Antibody Fv mutants against Rhizobium etli NifW

The target was the nitrogenase-stabilizing/protective protein NifW from Rhizobium etli.

Target sequence: MCRCSADSSPVDVKDILNRLKSLSAAEEFFEALGGPYDPKVLDVSRLHIMKRMGQYLAAEDFSHLPDRVIAARARAILERAYCDFATSAPLSHRVFKVLKDHNPNRPVTPGRTVVPLDSFLKPFEKK

Starting heavy chain (HC) and light chain (LC), each numbered sequentially: VH: EVQLVESGGGLVQPGRSLRLSCTASGFIFFLKIMDWVRQAPGKGLEWVAEINFMFNDYHTEYAESVKGRFTISRDDSKSIVYLQMNSLRTEDTALYYCTRNLLRSVDSEFVTTLDVWGKGTTVTVSS VL: DIQMTQSPSSVSASVGDRVTITCRASQSISSYLNWYQQKPGKAPKLLIYKASNLQSGVPSRFSGSGSGTDFTLTISSLQPEDFASYFCQQTNSYPFTFGGGTKVEME

All structures were modelled and all effects on binding were predicted from them; neither was measured.

1. The first mutant changed HC leucine 103 to isoleucine, HC phenylalanine 110 to isoleucine and LC tyrosine 32 to tryptophan. On NifW, the leucine had touched Gln55 and Asn105, the phenylalanine Gln55, Tyr56, Ala59 and Pro107, and the tyrosine Arg106. The result was a large loss of predicted affinity, so the starting design remained the incumbent. No reliable pose emerged. Removing the broadly packed phenylalanine ring was a plausible cause, though not an isolated one.

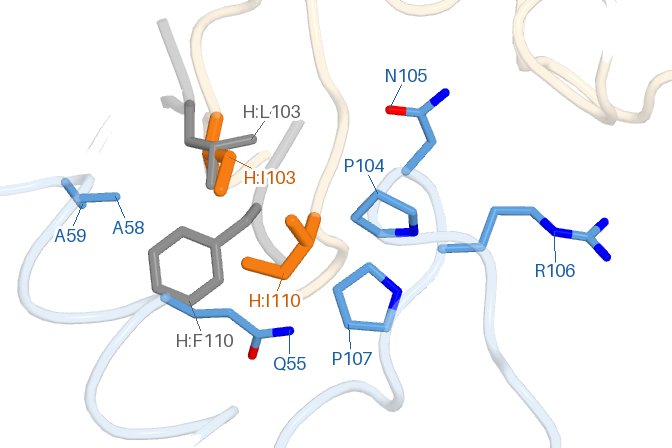
HC Phe110 and Leu103, each to isoleucine, near NifW Gln55, Ala59, Asn105 and Pro107, with old side chains gray, new ones orange and target residues blue. The close-ups each come from a single predicted structure, whose polar contacts are dashed; the description keeps to bonds found in a majority of the models.

2. HC phenylalanine 30, which lay against NifW Leu17 and Lys21, was changed to aspartate. The swap was judged a loss for predicted binding. The complex could not be modelled with confidence, but a short, charged side chain probably suited neither the leucine nor the lysine's hydrocarbon stem.

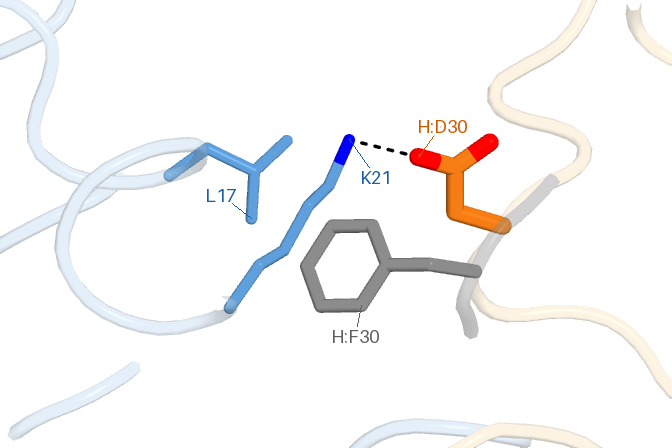
HC Phe30 to aspartate, with NifW Leu17 and Lys21.

3. HC asparagine 56, which rested on NifW Lys51, was changed to aspartate. This mutant was predicted to bind more strongly and became the incumbent. HC Asp56 kept the packing, formed a salt bridge with Lys51 and hydrogen-bonded to NifW His102. The likely benefit was a complementary charge added with almost no change in shape.

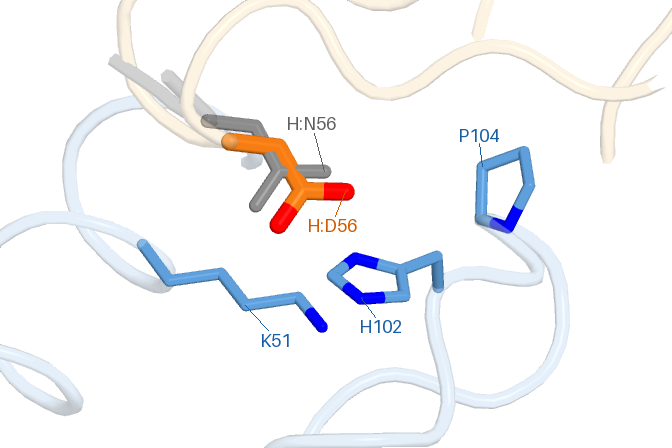
HC Asn56 to aspartate, with NifW Lys51, His102 and Pro104.

4. HC serine 105 to isoleucine was paired with LC tyrosine 32 to phenylalanine. The serine had only grazed NifW Val115 and Pro116, and the tyrosine lay on NifW Asn105. Predicted affinity rose sharply, and both swaps were carried forward. HC Ile105 packed against NifW Tyr56, Ala59 and Val114, while LC Phe32 kept the existing contact. New hydrophobic burial was the likeliest explanation, although neither swap was tested alone.

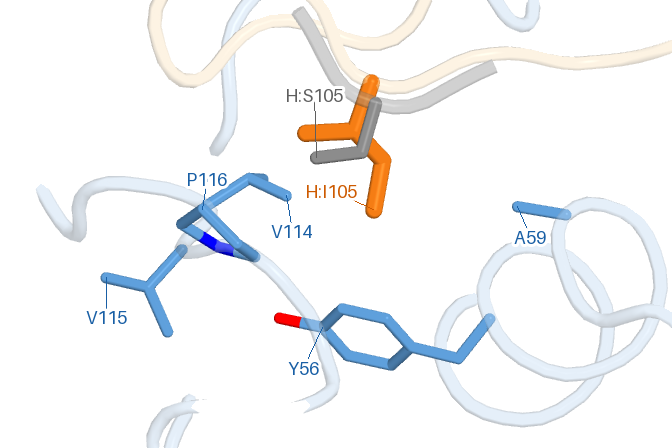
HC Ser105 to isoleucine, with NifW Tyr56, Ala59 and Val114.

5. The swaps were HC methionine 54 to isoleucine and HC serine 108 to aspartate. On NifW, the methionine had touched Lys21, while the serine met Thr113 and hydrogen-bonded to Val114. The pair amounted to a large loss for predicted binding. Both new residues made only glancing contacts, and HC Phe30 left NifW Leu17. A branched isoleucine may have lacked methionine's reach, and the added charge may also have fitted poorly.

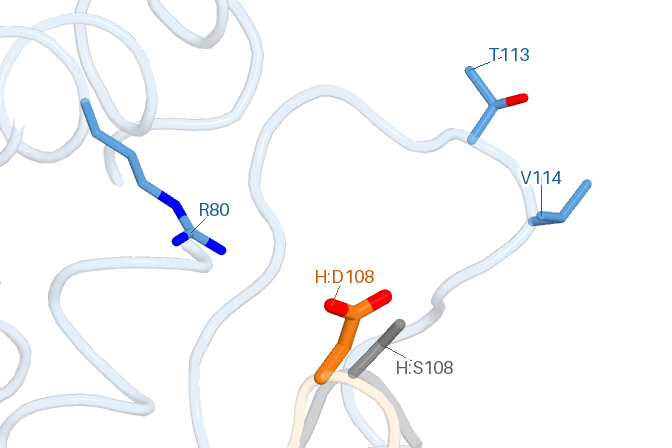
HC Ser108 to aspartate, with NifW Arg80, Thr113 and Val114.

6. HC phenylalanine 110 to leucine was evaluated with HC threonine 112 to asparagine. The ring had covered NifW Arg52, Gln55, Tyr56 and Val114, and the threonine hydrogen-bonded to NifW Asn105. The mutant was predicted to bind more weakly than the incumbent. HC Asn112 still bonded to Asn105, but HC Leu110 reached only Gln55, suggesting that lost aromatic surface was the main cost.

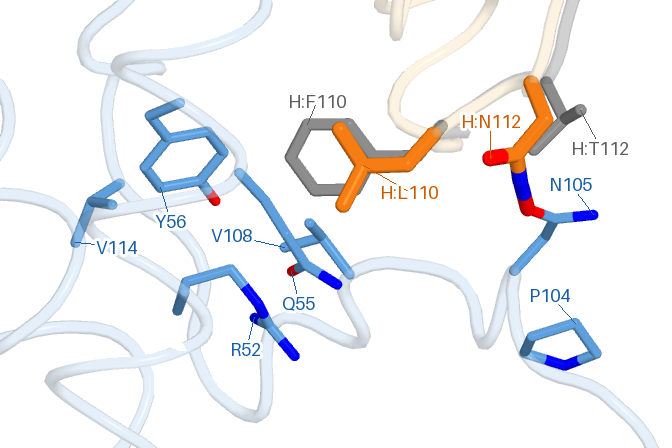
HC Phe110 to leucine and Thr112 to asparagine, with NifW Arg52, Gln55, Tyr56 and Asn105.

7. Three HC swaps were combined: leucine 102 to glutamine, serine 108 to glycine and threonine 112 to asparagine. The leucine had brushed NifW Ala58, while the serine and threonine bonded to NifW Val114 and Asn105, respectively. Predicted affinity improved, making this mutant the incumbent. HC Gln102 hydrogen-bonded to the Ala58 backbone, and HC Asn112 to NifW Asn105 and the Pro104 backbone. LC Asn92 also gained a backbone bond to Asn105. Together these bonds apparently outweighed those given up with the serine.

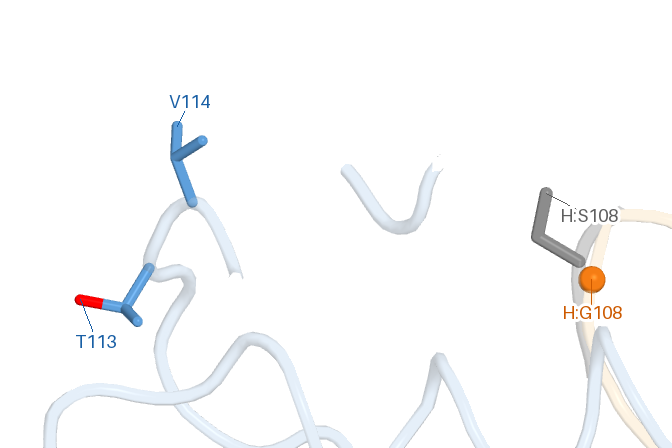
HC Ser108 to glycine, with NifW Thr113 and Val114.

8. This mutant changed HC methionine 54 to isoleucine, HC glutamate 109 to glutamine and HC asparagine 112 to glycine. Their NifW contacts had been, respectively, packing with Lys21, a salt bridge to Arg106, and hydrogen bonds to Pro104 and Asn105. The combination counted as a loss for modelled binding. Of those interactions, only a bond to Asn105 survived, through the glycine backbone. Poorer packing at HC 54 may have contributed, but the effects could not be separated.

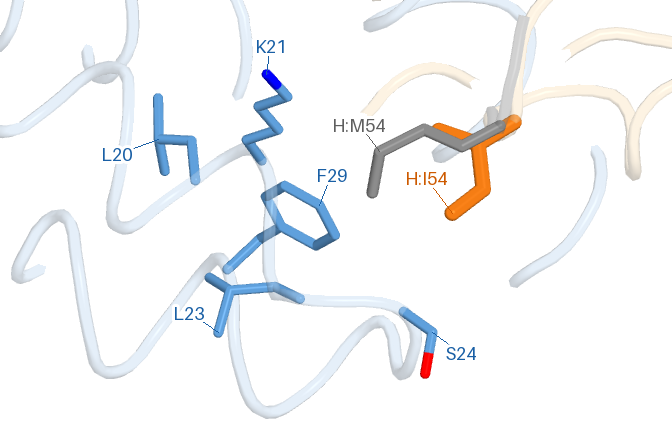
HC Met54 to isoleucine, with NifW Lys21, Leu23 and Ser24.

9. The HC swaps were leucine 103 to histidine, phenylalanine 110 to leucine and asparagine 112 to tryptophan. On NifW, the leucine had touched Gln55 and Ala58, the phenylalanine Arg52, Gln55, Tyr56 and Asn105, and the asparagine Pro104 and Asn105. Binding was predicted to be far weaker than the incumbent's. HC His103 kept its neighbours and added NifW Ala59, but HC Leu110 held only Gln55, and HC Trp112 traded hydrogen bonds for packing against Pro104. The latter two changes probably compounded each other.

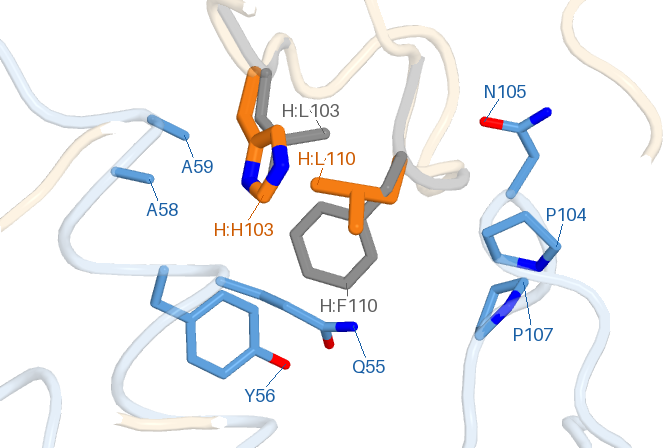
HC Phe110 to leucine and Leu103 to histidine, with NifW Gln55, Tyr56, Ala58 and Ala59.

10. HC methionine 54 to phenylalanine accompanied LC asparagine 92 to aspartate and LC tyrosine 94 to histidine. The old residues had contacted NifW Lys21, Asn105 and Pro104, respectively. Predicted affinity fell. HC Phe54 shifted to NifW Ser24 and Phe29, LC Asp92 formed a salt bridge with NifW Arg106, and LC His94 made a backbone bond to NifW Asp101. HC Phe53 and Phe110 each lost a packing partner, but the contacts did not clearly explain the decline.

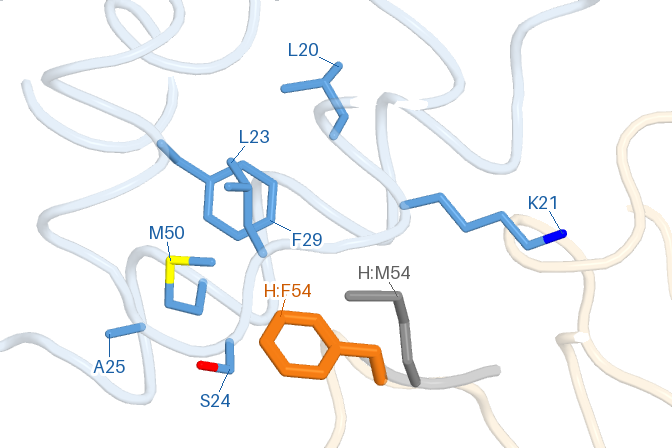
HC Met54 to phenylalanine, with NifW Lys21, Ser24 and Phe29.

11. HC phenylalanine 110, seated against NifW Arg52, Gln55, Tyr56 and Asn105, was changed to asparagine. The swap registered as a loss for predicted binding. HC Asn110 retained the backbone bond to Asn105 and touched NifW Pro107, but left all three helix residues. This single swap suggested that the ring's packing mattered beyond the backbone pairing.

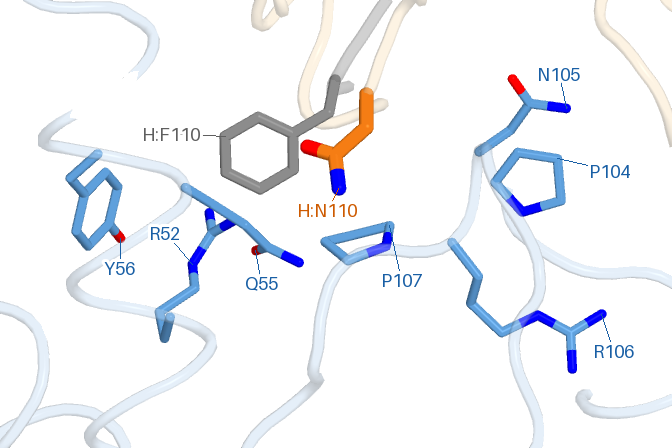
HC Phe110 to asparagine, with NifW Arg52, Gln55, Tyr56 and Asn105.

12. HC glutamate 109 to glutamine was evaluated with HC asparagine 112 to serine. The glutamate had paired with NifW Arg106, and the asparagine bonded to NifW Pro104 and Asn105. The mutant was predicted to bind about as strongly as the incumbent, which was retained. Both replacements merely skimmed the target. The lost polar interactions may have been worth little over bonds to water, or been offset by new contacts elsewhere.

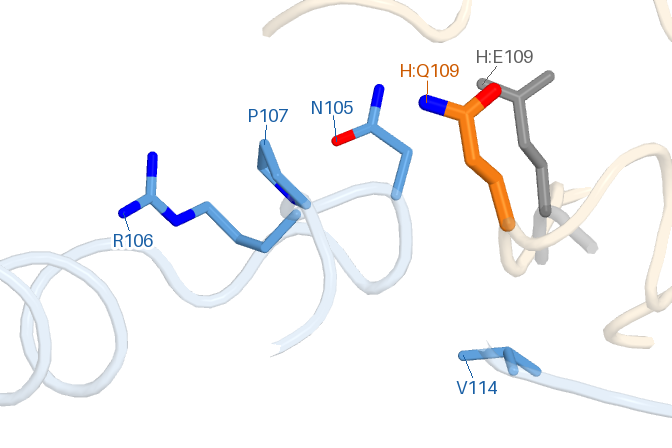
HC Glu109 to glutamine, with NifW Asn105, Arg106 and Val114.

13. The HC swaps were phenylalanine 55 to lysine, glycine 108 to leucine and phenylalanine 110 to histidine. On NifW, the first ring had nestled among Phe29, Met53, Gly54 and Leu57, the glycine grazed Pro107, and the second ring covered Arg52, Gln55, Tyr56 and Asn105. Predicted affinity dropped steeply. No dependable pose was obtained, but placing charged or polar groups at two aromatic packing sites was a likely cause.

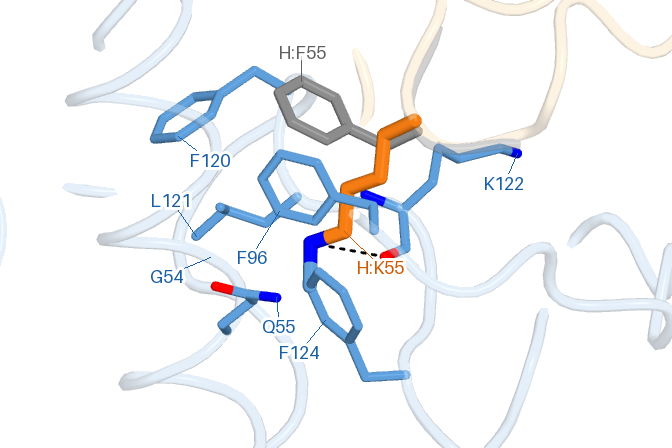
HC Phe55 to lysine, with the old binder laid onto the new pose, near NifW Gly54, Gln55, Phe96 and Phe120.

14. HC isoleucine 28, which touched NifW Leu17 and Phe62, was changed to tryptophan. The swap was essentially neutral for predicted binding and was not kept. HC Trp28 held Leu17 and exchanged Phe62 for NifW Asn18, so the larger ring seemed to relocate contact without improving it.

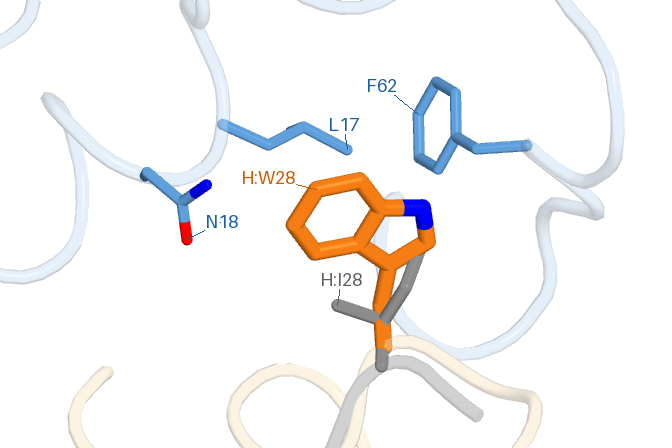
HC Ile28 to tryptophan, with NifW Leu17, Asn18 and Phe62.

15. HC glycine 108 to phenylalanine was evaluated with HC glutamate 109 to aspartate. The glycine had lightly touched NifW Pro107, and the glutamate formed a salt bridge with NifW Arg106. Expected binding roughly matched that of the incumbent, which stood. HC Asp109 preserved the bridge, while HC Phe108 only brushed NifW Lys122, Pro123 and Phe124, presumably burying too little surface to matter.

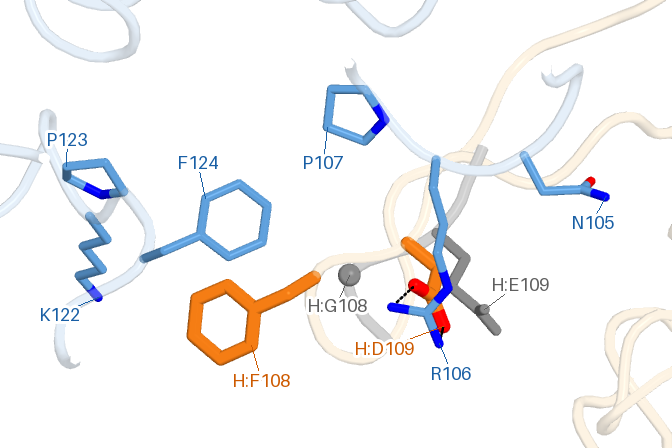
HC Glu109 to aspartate and Gly108 to phenylalanine, with NifW Arg106, Pro107 and Phe124.

16. HC leucine 103, which lay against NifW Gln55 and Ala58, was changed to isoleucine. Predicted affinity stayed near parity, and the incumbent remained. HC Ile103 touched the same residues, so either isomer appeared to fit. Although the background differed, this pointed to the other two swaps as the source of the loss in mutant 1.

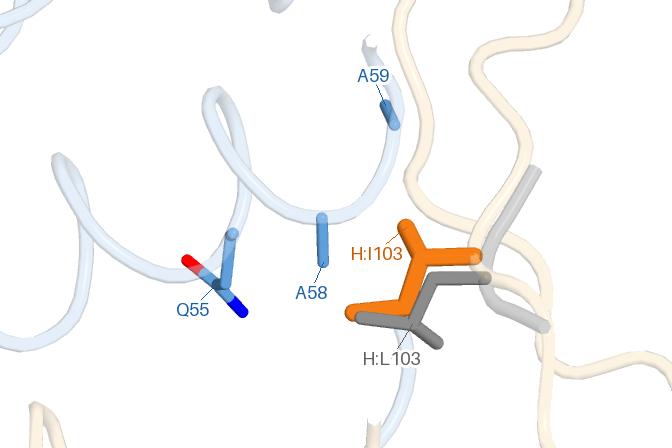
HC Leu103 to isoleucine, with NifW Gln55, Ala58 and Ala59.

17. This mutant changed HC phenylalanine 55 to tryptophan, HC valine 111 to serine and LC serine 30 to asparagine. The ring had contacted NifW Phe29, Met53, Gly54 and Leu57, while the others grazed NifW Asn105 and Arg106, respectively. The set made little difference to modelled binding and was not adopted. HC Trp55 kept the ring's packing partners and added NifW Met50, while the other two stayed peripheral. The hydrophobic patch apparently had room for a larger aromatic.

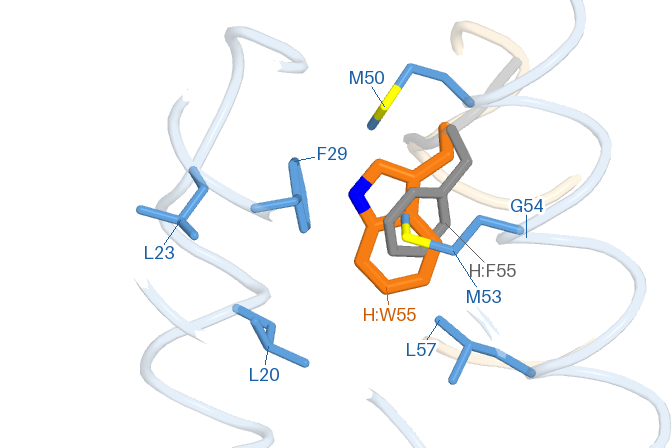
HC Phe55 to tryptophan, with NifW Phe29, Met50, Met53 and Leu57.

18. HC histidine 59 to glutamine, HC glutamate 109 to aspartate and LC serine 93 to tryptophan were evaluated together. On NifW, the histidine had met His102, the glutamate paired with Arg106, and the serine skimmed Pro104. Predicted binding was about as strong as before, leaving the incumbent in place. HC Gln59 disengaged and the salt bridge lapsed, but LC Trp93 took over the His102 contact and LC Asn92 bonded to Arg106, perhaps compensating.

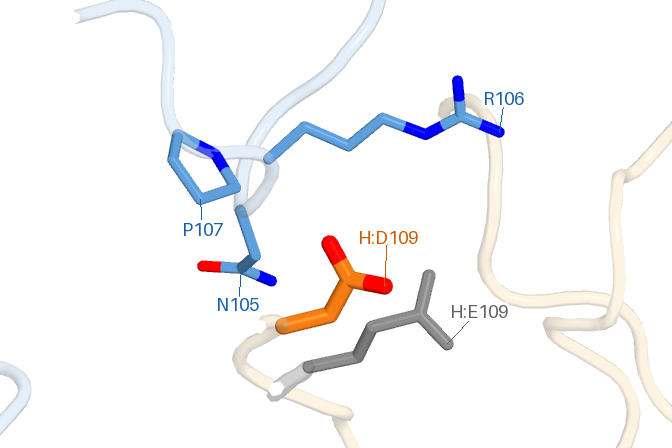
HC Glu109 to aspartate, with NifW Asn105, Arg106 and Pro107.

19. HC phenylalanine 53 to asparagine was paired with HC asparagine 112 to aspartate. The ring had lain across NifW Gly54, Gln55 and Ala58, and the asparagine bonded to NifW Pro104 and Asn105. Predicted affinity was roughly unchanged, and neither swap was kept. HC Asn53 hydrogen-bonded to the Gly54 backbone, and HC Asp112 to NifW Asn103 and Asn105. Glycine leaves the helix backbone accessible, which may have let a polar bond replace ring packing.

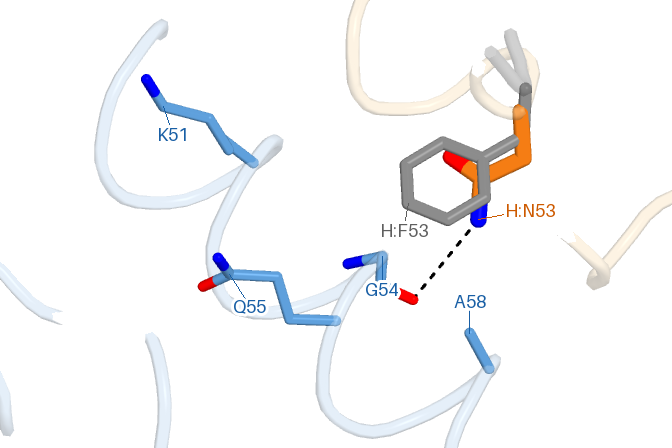
HC Phe53 to asparagine, with NifW Gly54, Gln55 and Ala58.

The best design overall was mutant 7, predicted to bind far more strongly than the starting design. It differed from the start by HC Asp56, Gln102, Ile105, Gly108 and Asn112, and LC Phe32.

Final sequence: VH: EVQLVESGGGLVQPGRSLRLSCTASGFIFFLKIMDWVRQAPGKGLEWVAEINFMFDDYHTEYAESVKGRFTISRDDSKSIVYLQMNSLRTEDTALYYCTRNQLRIVDGEFVNTLDVWGKGTTVTVSS VL: DIQMTQSPSSVSASVGDRVTITCRASQSISSFLNWYQQKPGKAPKLLIYKASNLQSGVPSRFSGSGSGTDFTLTISSLQPEDFASYFCQQTNSYPFTFGGGTKVEME

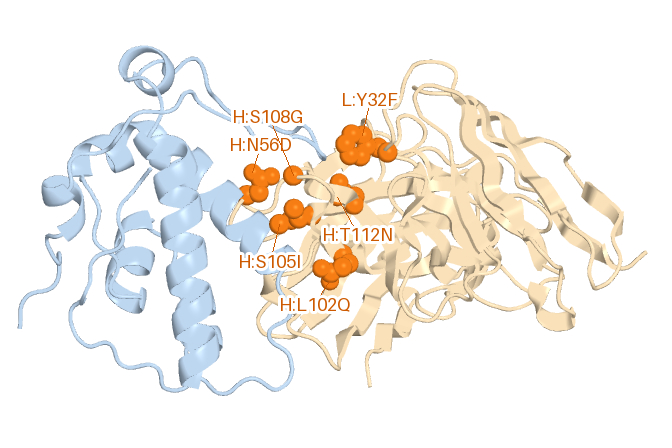
The whole final complex, with NifW pale blue, the binder pale orange and side chains that differ from the start as orange spheres.

The predictions favored hydrophobic packing along the NifW helix from Met50 to Ala59. This meant phenylalanine at HC 110 against NifW Arg52, Gln55 and Tyr56, phenylalanine or tryptophan at HC 55 against NifW Phe29, Met53 and Leu57, and probably isoleucine at HC 105 against NifW Tyr56 and Ala59. Beside the helix, they favored HC Phe30 over NifW Leu17 and Lys21. Flexible HC Met54 also appeared preferable, although it was never replaced alone.

Among polar contacts, the clearest predicted preference was aspartate at HC 56, opposite NifW Lys51. Amides at HC 102 and 112, reaching the NifW Ala58 backbone and the Pro104–Asn105 loop, were favored only as part of a combination. LC Phe32, Tyr94 and Phe96 lined that same loop with aromatic rings. HC 28, 53, 103, 108, 109 and 112 each accepted some alternatives without predicted gain, and the salt bridge to NifW Arg106 seemed dispensable.

The predictions argued against aspartate at HC 30 and against smaller or polar residues at HC 110. Less directly, they disfavored lysine at HC 55 and isoleucine or phenylalanine at HC 54. Adding bulky rings at the edge of the interface brought no computed benefit.